User: A phenylalanine sits between two aspartates in a loop of my target, Protein S100. How does the minibinder meet it?

Target: MTQLQMSMCLMLDTFEKYAKTDGDPNSLSKSEVKTLLEKEMPEMISGAKDKKAVDDLVKALDFDGDGVVDFEEFMAVVAALTCCFRGVATKSKK

Starting binder: SNLTKADKIKIRAIQLRAVEIIAPVLVYDMLDSMPETEDIEEVKADFKEQAKVDKKQVLADKAFLQKRSGPKVDRLLDILDDIERNLNRIIN

Co-folded model of the target and the binder:
């Protein structure tokens, strides 16, 4: 298994780890998304001064307003954050 | 509803873009909570410039949605209002 394939499996495993806490393995509830971010991205959550931006992210992820986030929506967050952290890590021009 | 198939595709794209735009706001707040250094302030400035670009995109997406109707459109407009407030907070 290549490094890229392993990374993809780890992202799937992470999603499933938190989705299983309420019995639906195919989606994350809003509270499960917050828990995932708290455990996997703790610096980002501790830096949120009033938690409003975290709540706004969670609201935006819930496209249908049904209280759940699917894997595609989770991957959109992962991609966006990875691009942000790439900029932080290198401090390179874009 | 007055949504064509093309409208539904673009609405889905706007939904995904909303996530892509709010995520760097969270990273900015994380950086802002850290001890100030020249490196951190430089990265925060890059995020501010990106927020200005993102605000223009949010306004364009809102203009597209404002010509349509439906519960998904209304919800997405509400989400974009929240995002615009976050972007304005960063831009000052």
């Amino acid at each position: 298994m290549t490094q890229l394939q392993m990374s993809m499996c780890l992202m799937l495993d992470t999603f499933e780890k938190y989705a299983k806490t309420d019995g639906d393995p195919n989606s994350l509830s809003k509270s499960e998304v917050k828990t995932l971010l708290e455990k996997e991205m703790p610096e980002m959550i501790s830096g949120a001064k009033d938690k409003k931006a975290v709540d706004d992210l969670v609201k935006a992820l819930d496209f249908d307003g049904d209280g759940v986030v699917d894997f595609e929506e989770f991957m959109a967050v992962v991609a966006a954050l990875t691009c942000c952290f790439r900029g932080v890590a290198t401090k390179s021009k874009k | 509803s007055n949504l064509t198939k093309a409208d539904k595709i673009k609405i889905r794209a706007i939904q995904l873009r909303a996530v892509e735009i709010i995520a760097p706001v969270l990273v900015y707040d994380m950086l802002d909570s850290m001890p100030e250094t020249e490196d951190i302030e430089e990265v925060k400035a890059d995020f501010k410039e990106q927020a200005k670009v993102d605000k223009k995109q949010v306004l364009a997406d809102k203009a597209f949605l404002q010509k349509r109707s439906g519960p998904k459109v209304d919800r997405l407009l509400d989400i974009l209002d929240d995002i615009e407030r976050n972007l304005n907070r960063i831009i000052n």

Reply: That is target Phe63. Binder helix 1 runs past it along a largely hydrophobic surface, with helices 2 and 3 contacting the margins. Every structure and outcome here comes from prediction, with nothing measured.

User: What does Leu26Val do?

Reply: Binder Leu26, in helix 1, rests against target Met44, Ala53, Val54 and Leu57. Predicted affinity increases, making this candidate the working design. Valine keeps those partners, so its own contacts don't explain the gain.

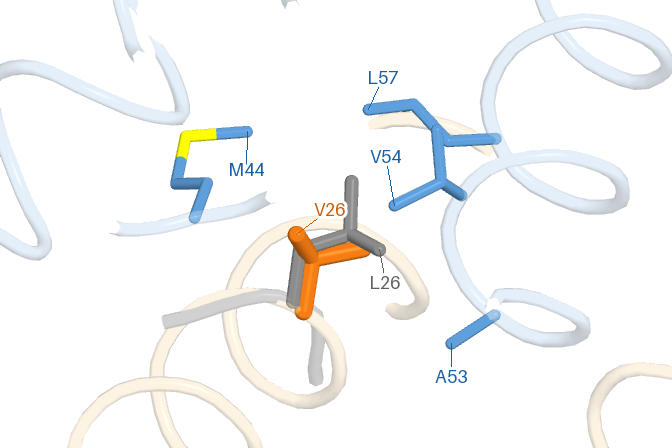
Leu26Val beside target Met44, Ala53, Val54 and Leu57, with the old side chain gray, the new one orange and target residues blue. Each close-up shows one of several predicted models, with close polar atoms joined by dashes; the text goes by what most predictions agree on, which may be fewer bonds.

User: And Lys55Leu/Arg75Met?

Reply: Binder Lys55, in helix 2, has no lasting target contact. Binder Arg75, in helix 3, forms a salt bridge with target Asp62 and hydrogen-bonds to nearby backbone, but lies near target Lys30. The predicted effect is positive, and both edits carry forward. Leucine stays off the interface, methionine grazes target Lys59, and binder Gln15 switches backbone partners. Relief of charge repulsion may help, though neither edit is isolated.

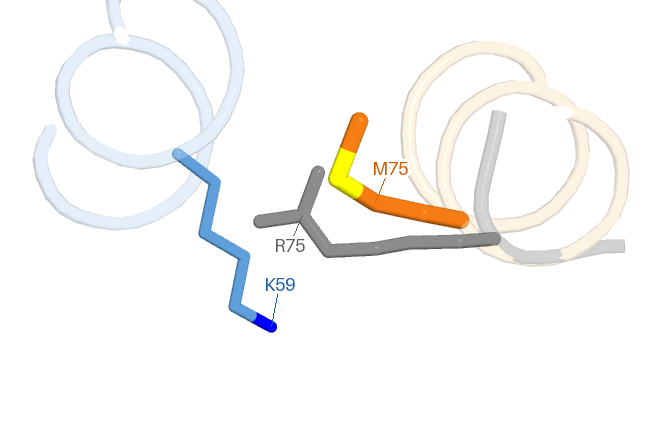
Arg75Met near target Lys59, with the old binder laid onto the new pose.

User: What about Arg12Trp?

Reply: Binder Arg12, in helix 1, lies against target Phe63 and pairs with target Asp64. Predicted affinity is lower, so arginine stays. Tryptophan loses the salt bridge and only brushes the phenylalanine, suggesting its bulk finds little use here.

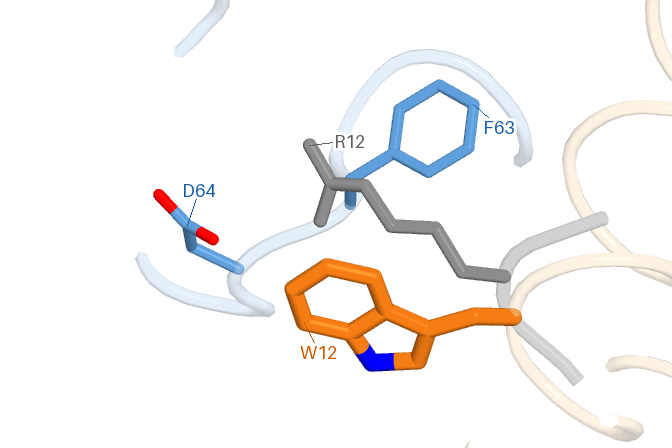
Arg12Trp beside target Phe63 and Asp64.

User: How does Ala45Gly fare?

Reply: Binder Ala45, in helix 2, makes no steady contact with the target. The edit is predicted to be tolerated, but is not kept. Glycine makes none either, which probably explains the indifference.

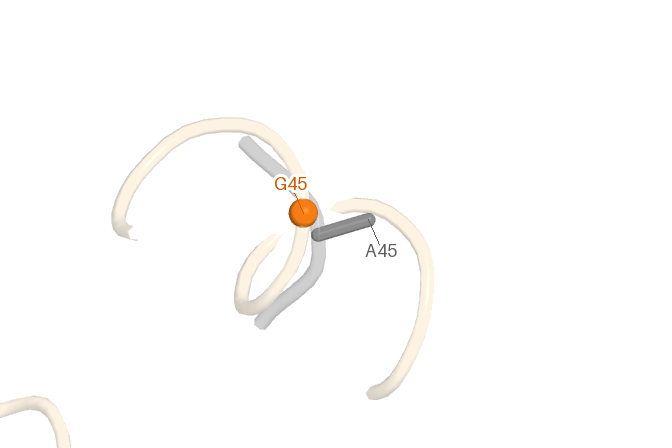
Ala45Gly, with no target residue close enough to draw.

User: And Gln15Arg/Phe47Met?

Reply: Binder Gln15, in helix 1, hydrogen-bonds to the backbone of target Ala60 and Asp62, while Phe47, in binder helix 2, touches target Cys84. Predicted affinity decreases, and both edits are dropped. Arginine keeps only the Ala60 hydrogen bond, and methionine finds no stable partner. Either loss could be responsible.

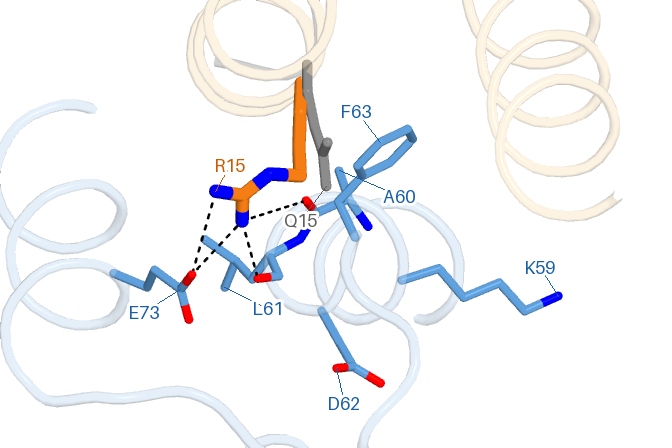
Gln15Arg near target Ala60, Asp62 and Phe63.

User: What happens with Asp29Asn?

Reply: Binder Asp29, in helix 1, meets the target loop at Ala48 and Lys49, hydrogen-bonding to the latter's backbone. The edit is predicted to be very damaging, so aspartate remains. Asparagine loses those contacts and merely skims target Asp50. Since the shapes are similar, a negative charge near the lysine may be what matters.

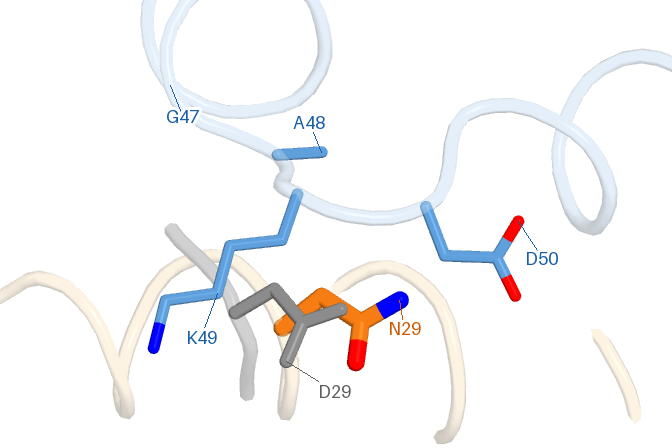
Asp29Asn beside target Gly47, Ala48, Lys49 and Asp50.

User: How about Ile22Tyr/Lys72Arg?

Reply: Binder Ile22, in helix 1, contacts target Asp56 and Leu57; Lys72, in binder helix 3, hydrogen-bonds to target Phe63's backbone. The pair is predicted to destabilize the complex and is set aside. Arginine preserves the backbone bond, while tyrosine adds contact with target Ala53 and a hydrogen bond to Asp56. These contacts leave the decline unexplained.

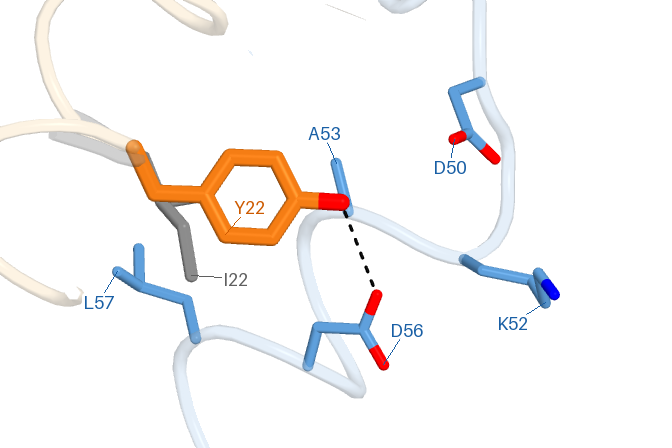
Ile22Tyr near target Ala53, Asp56 and Leu57.

User: What does Arg12Pro do?

Reply: It replaces the arginine contacting target Phe63 and Asp64. Predicted affinity is about the same, and the working design stands. Proline hardly reaches Phe63 and forms no salt bridge. That bridge therefore seems dispensable, and its loss alone cannot explain the tryptophan result.

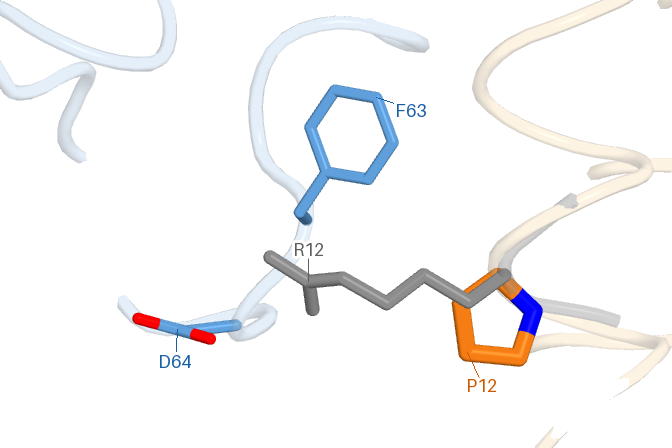
Arg12Pro beside target Phe63 and Asp64.

User: And Val26Leu?

Reply: In the working design, binder Val26 contacts only target Met44. Predicted affinity is much higher with this reversal, which is kept. Leucine also touches only Met44, but binder Val19 and Ala23 regain target Val77 and Leu81, respectively. The opposite swap is favored in the starting binder, so the side chain that best seats helix 1 may depend on the accompanying edits.

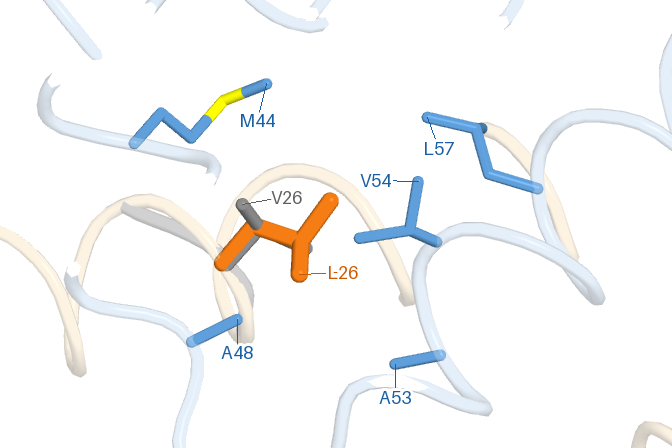
Val26Leu near target Met44, Ala53, Val54 and Leu57.

User: What about Arg89Tyr?

Reply: Binder Arg89, near the end of helix 3, lies along target Lys49. The predicted effect is strongly negative, so arginine stays. Tyrosine scarcely meets that lysine, and binder Met30 and Asn86 lose packing against target Phe85 and Asp50, respectively. A rigid ring may suit this loop poorly, even though binder Asp29 gains a salt bridge to the lysine.

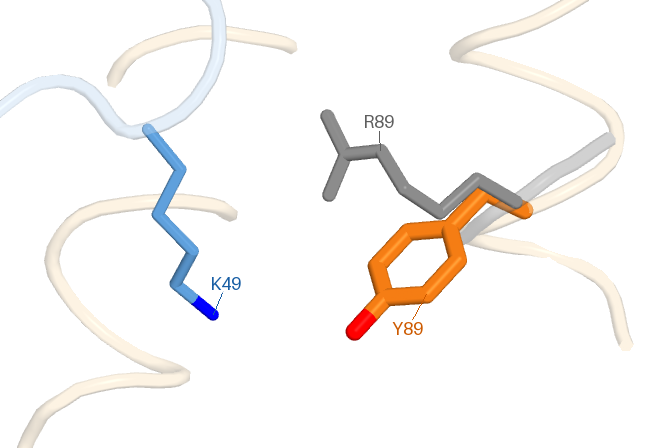
Arg89Tyr beside target Lys49.

User: How does Ala45Gly fare in this working design?

Reply: Binder Ala45 still lacks a steady target partner. Predicted affinity is essentially unchanged, and alanine is retained. Glycine likewise stays clear, consistent with a position outside the interface.

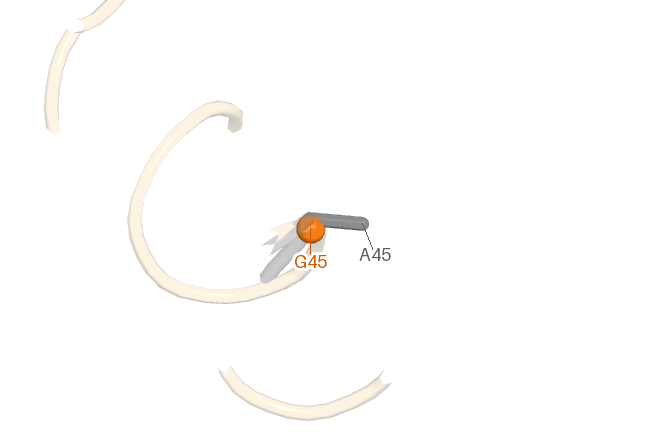
Ala45Gly, without any target residue near enough to show.

User: And Asp82Phe?

Reply: Binder Asp82, in helix 3, forms a salt bridge with target Lys52 and touches the like-charged target Asp56. Predicted affinity decreases, so the edit is left out. Phenylalanine spreads over target Asp50, Lys52, Ala53 and Asp56. Covering this charged patch with a nonpolar ring probably fails to repay the lost ion pair.

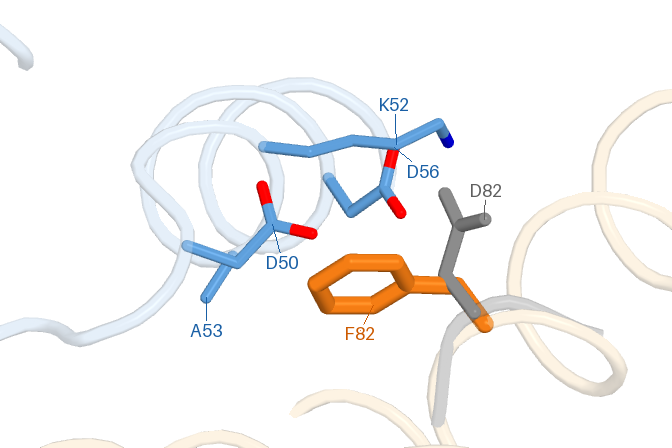
Asp82Phe beside target Asp50, Lys52, Ala53 and Asp56.

User: What happens with Ile22Tyr/Ala23Arg?

Reply: Binder Ile22 touches target Ala53, Asp56 and Leu57, and its neighbor Ala23 nestles against target Ala80 and Leu81. Predicted affinity is far lower, and the candidate is dropped. Neither new side chain can be placed reliably. A long, charged arginine may not fit alanine's hydrophobic spot, but tyrosine could contribute too.

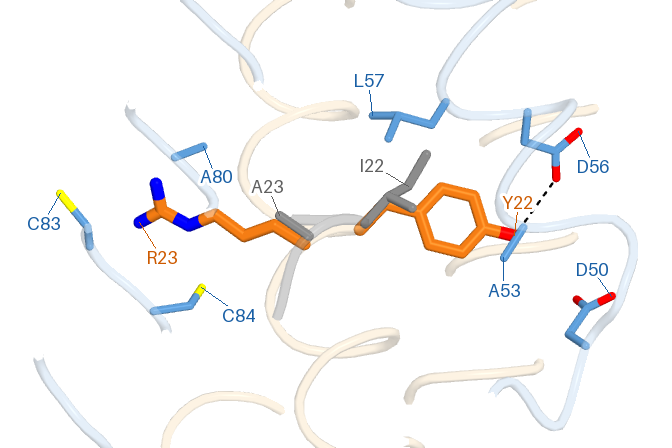
Ile22Tyr/Ala23Arg with target Asp56, Leu57, Ala80 and Cys84.

User: How about Phe47Trp/Asp82His?

Reply: Binder Phe47 meets target Cys84, and binder Asp82 meets target Lys52 and Asp56. Together the edits are predicted to be damaging, and neither is kept. Tryptophan retains Cys84; histidine hydrogen-bonds to Asp56 but loses the Lys52 salt bridge. That loss echoes Asp82Phe, although the larger ring at binder position 47 may also matter.

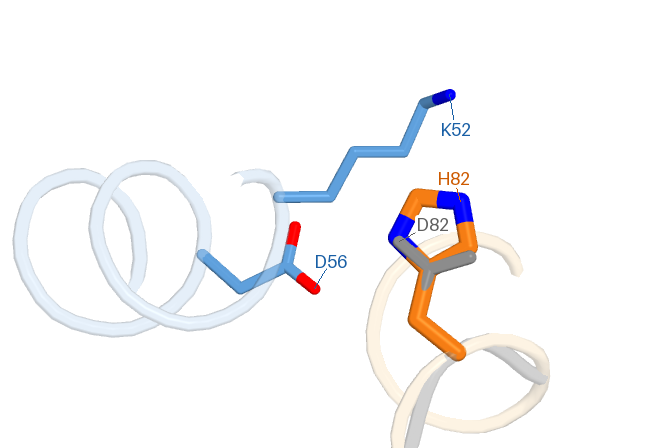
Asp82His beside target Lys52 and Asp56.

User: What does Val19Tyr do?

Reply: Binder Val19, midway along helix 1, sits among target Leu57, Ala60, Leu61 and Val77. The edit is predicted to destabilize the complex greatly, so valine remains. Tyrosine keeps Leu61 but shifts to target Phe63 and Ala76, while binder Ala23 loses target Leu81. The ring is probably too large for this hollow.

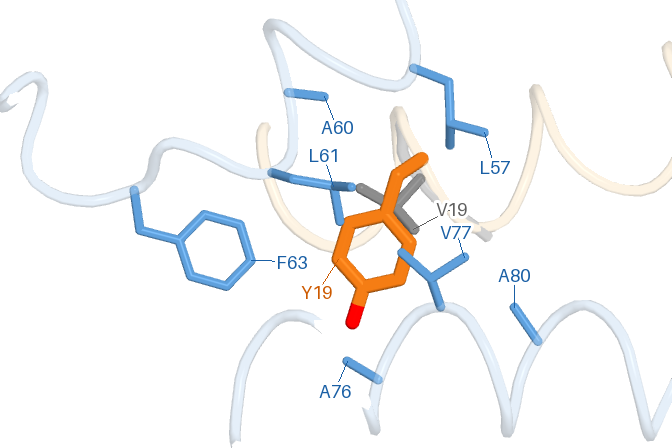
Val19Tyr among target Leu57, Leu61, Phe63, Ala76 and Val77.

User: And Gln15Val?

Reply: Binder Gln15 rests on target Ala60 and Phe63, besides hydrogen-bonding to the target backbone. The predicted effect is negative, and glutamine stays. Valine keeps that packing without the hydrogen bonds, and binder Leu16 loses target Phe63. As with arginine here, lost backbone bonding is a plausible cause.

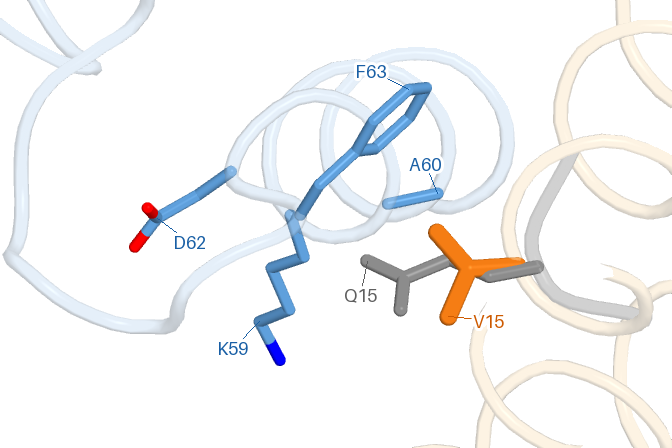
Gln15Val beside target Lys59, Ala60, Asp62 and Phe63.

User: Which design is best overall?

Reply: It is the starting binder with Lys55Leu/Arg75Met, position 26 having returned to leucine. Its predicted affinity is much higher than the start's, and its interface is modelled confidently.

Final binder: SNLTKADKIKIRAIQLRAVEIIAPVLVYDMLDSMPETEDIEEVKADFKEQAKVDLKQVLADKAFLQKRSGPKVDMLLDILDDIERNLNRIIN

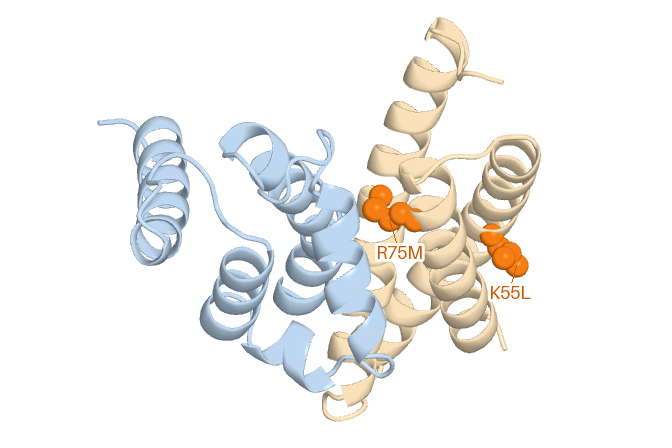
The whole final complex, target pale blue and binder pale orange, with the Lys55Leu/Arg75Met side chains as orange spheres.

User: What does this target want from a binder?

Reply: The predictions favor a hydrophobic face on binder helix 1: compact Val19 and Ala23, with Ile22, Leu26, Val27 and Met30 alongside. The preference at position 26 appears to depend on context.

Around that face, they favor particular polar partners on the binder: Gln15 for the backbone beside target Phe63, Asp29 and Arg89 near target Lys49, and Asp82 opposite target Lys52. Uncharged Leu55 and Met75 are favored together in the binder, while position 45 tolerates glycine and position 12 accepts proline but disfavors tryptophan.

They argue against aromatic rings at binder positions 19, 82 and 89, enlarging 22 and 23 together, neutralizing Asp29, or giving up Gln15's backbone hydrogen bonds.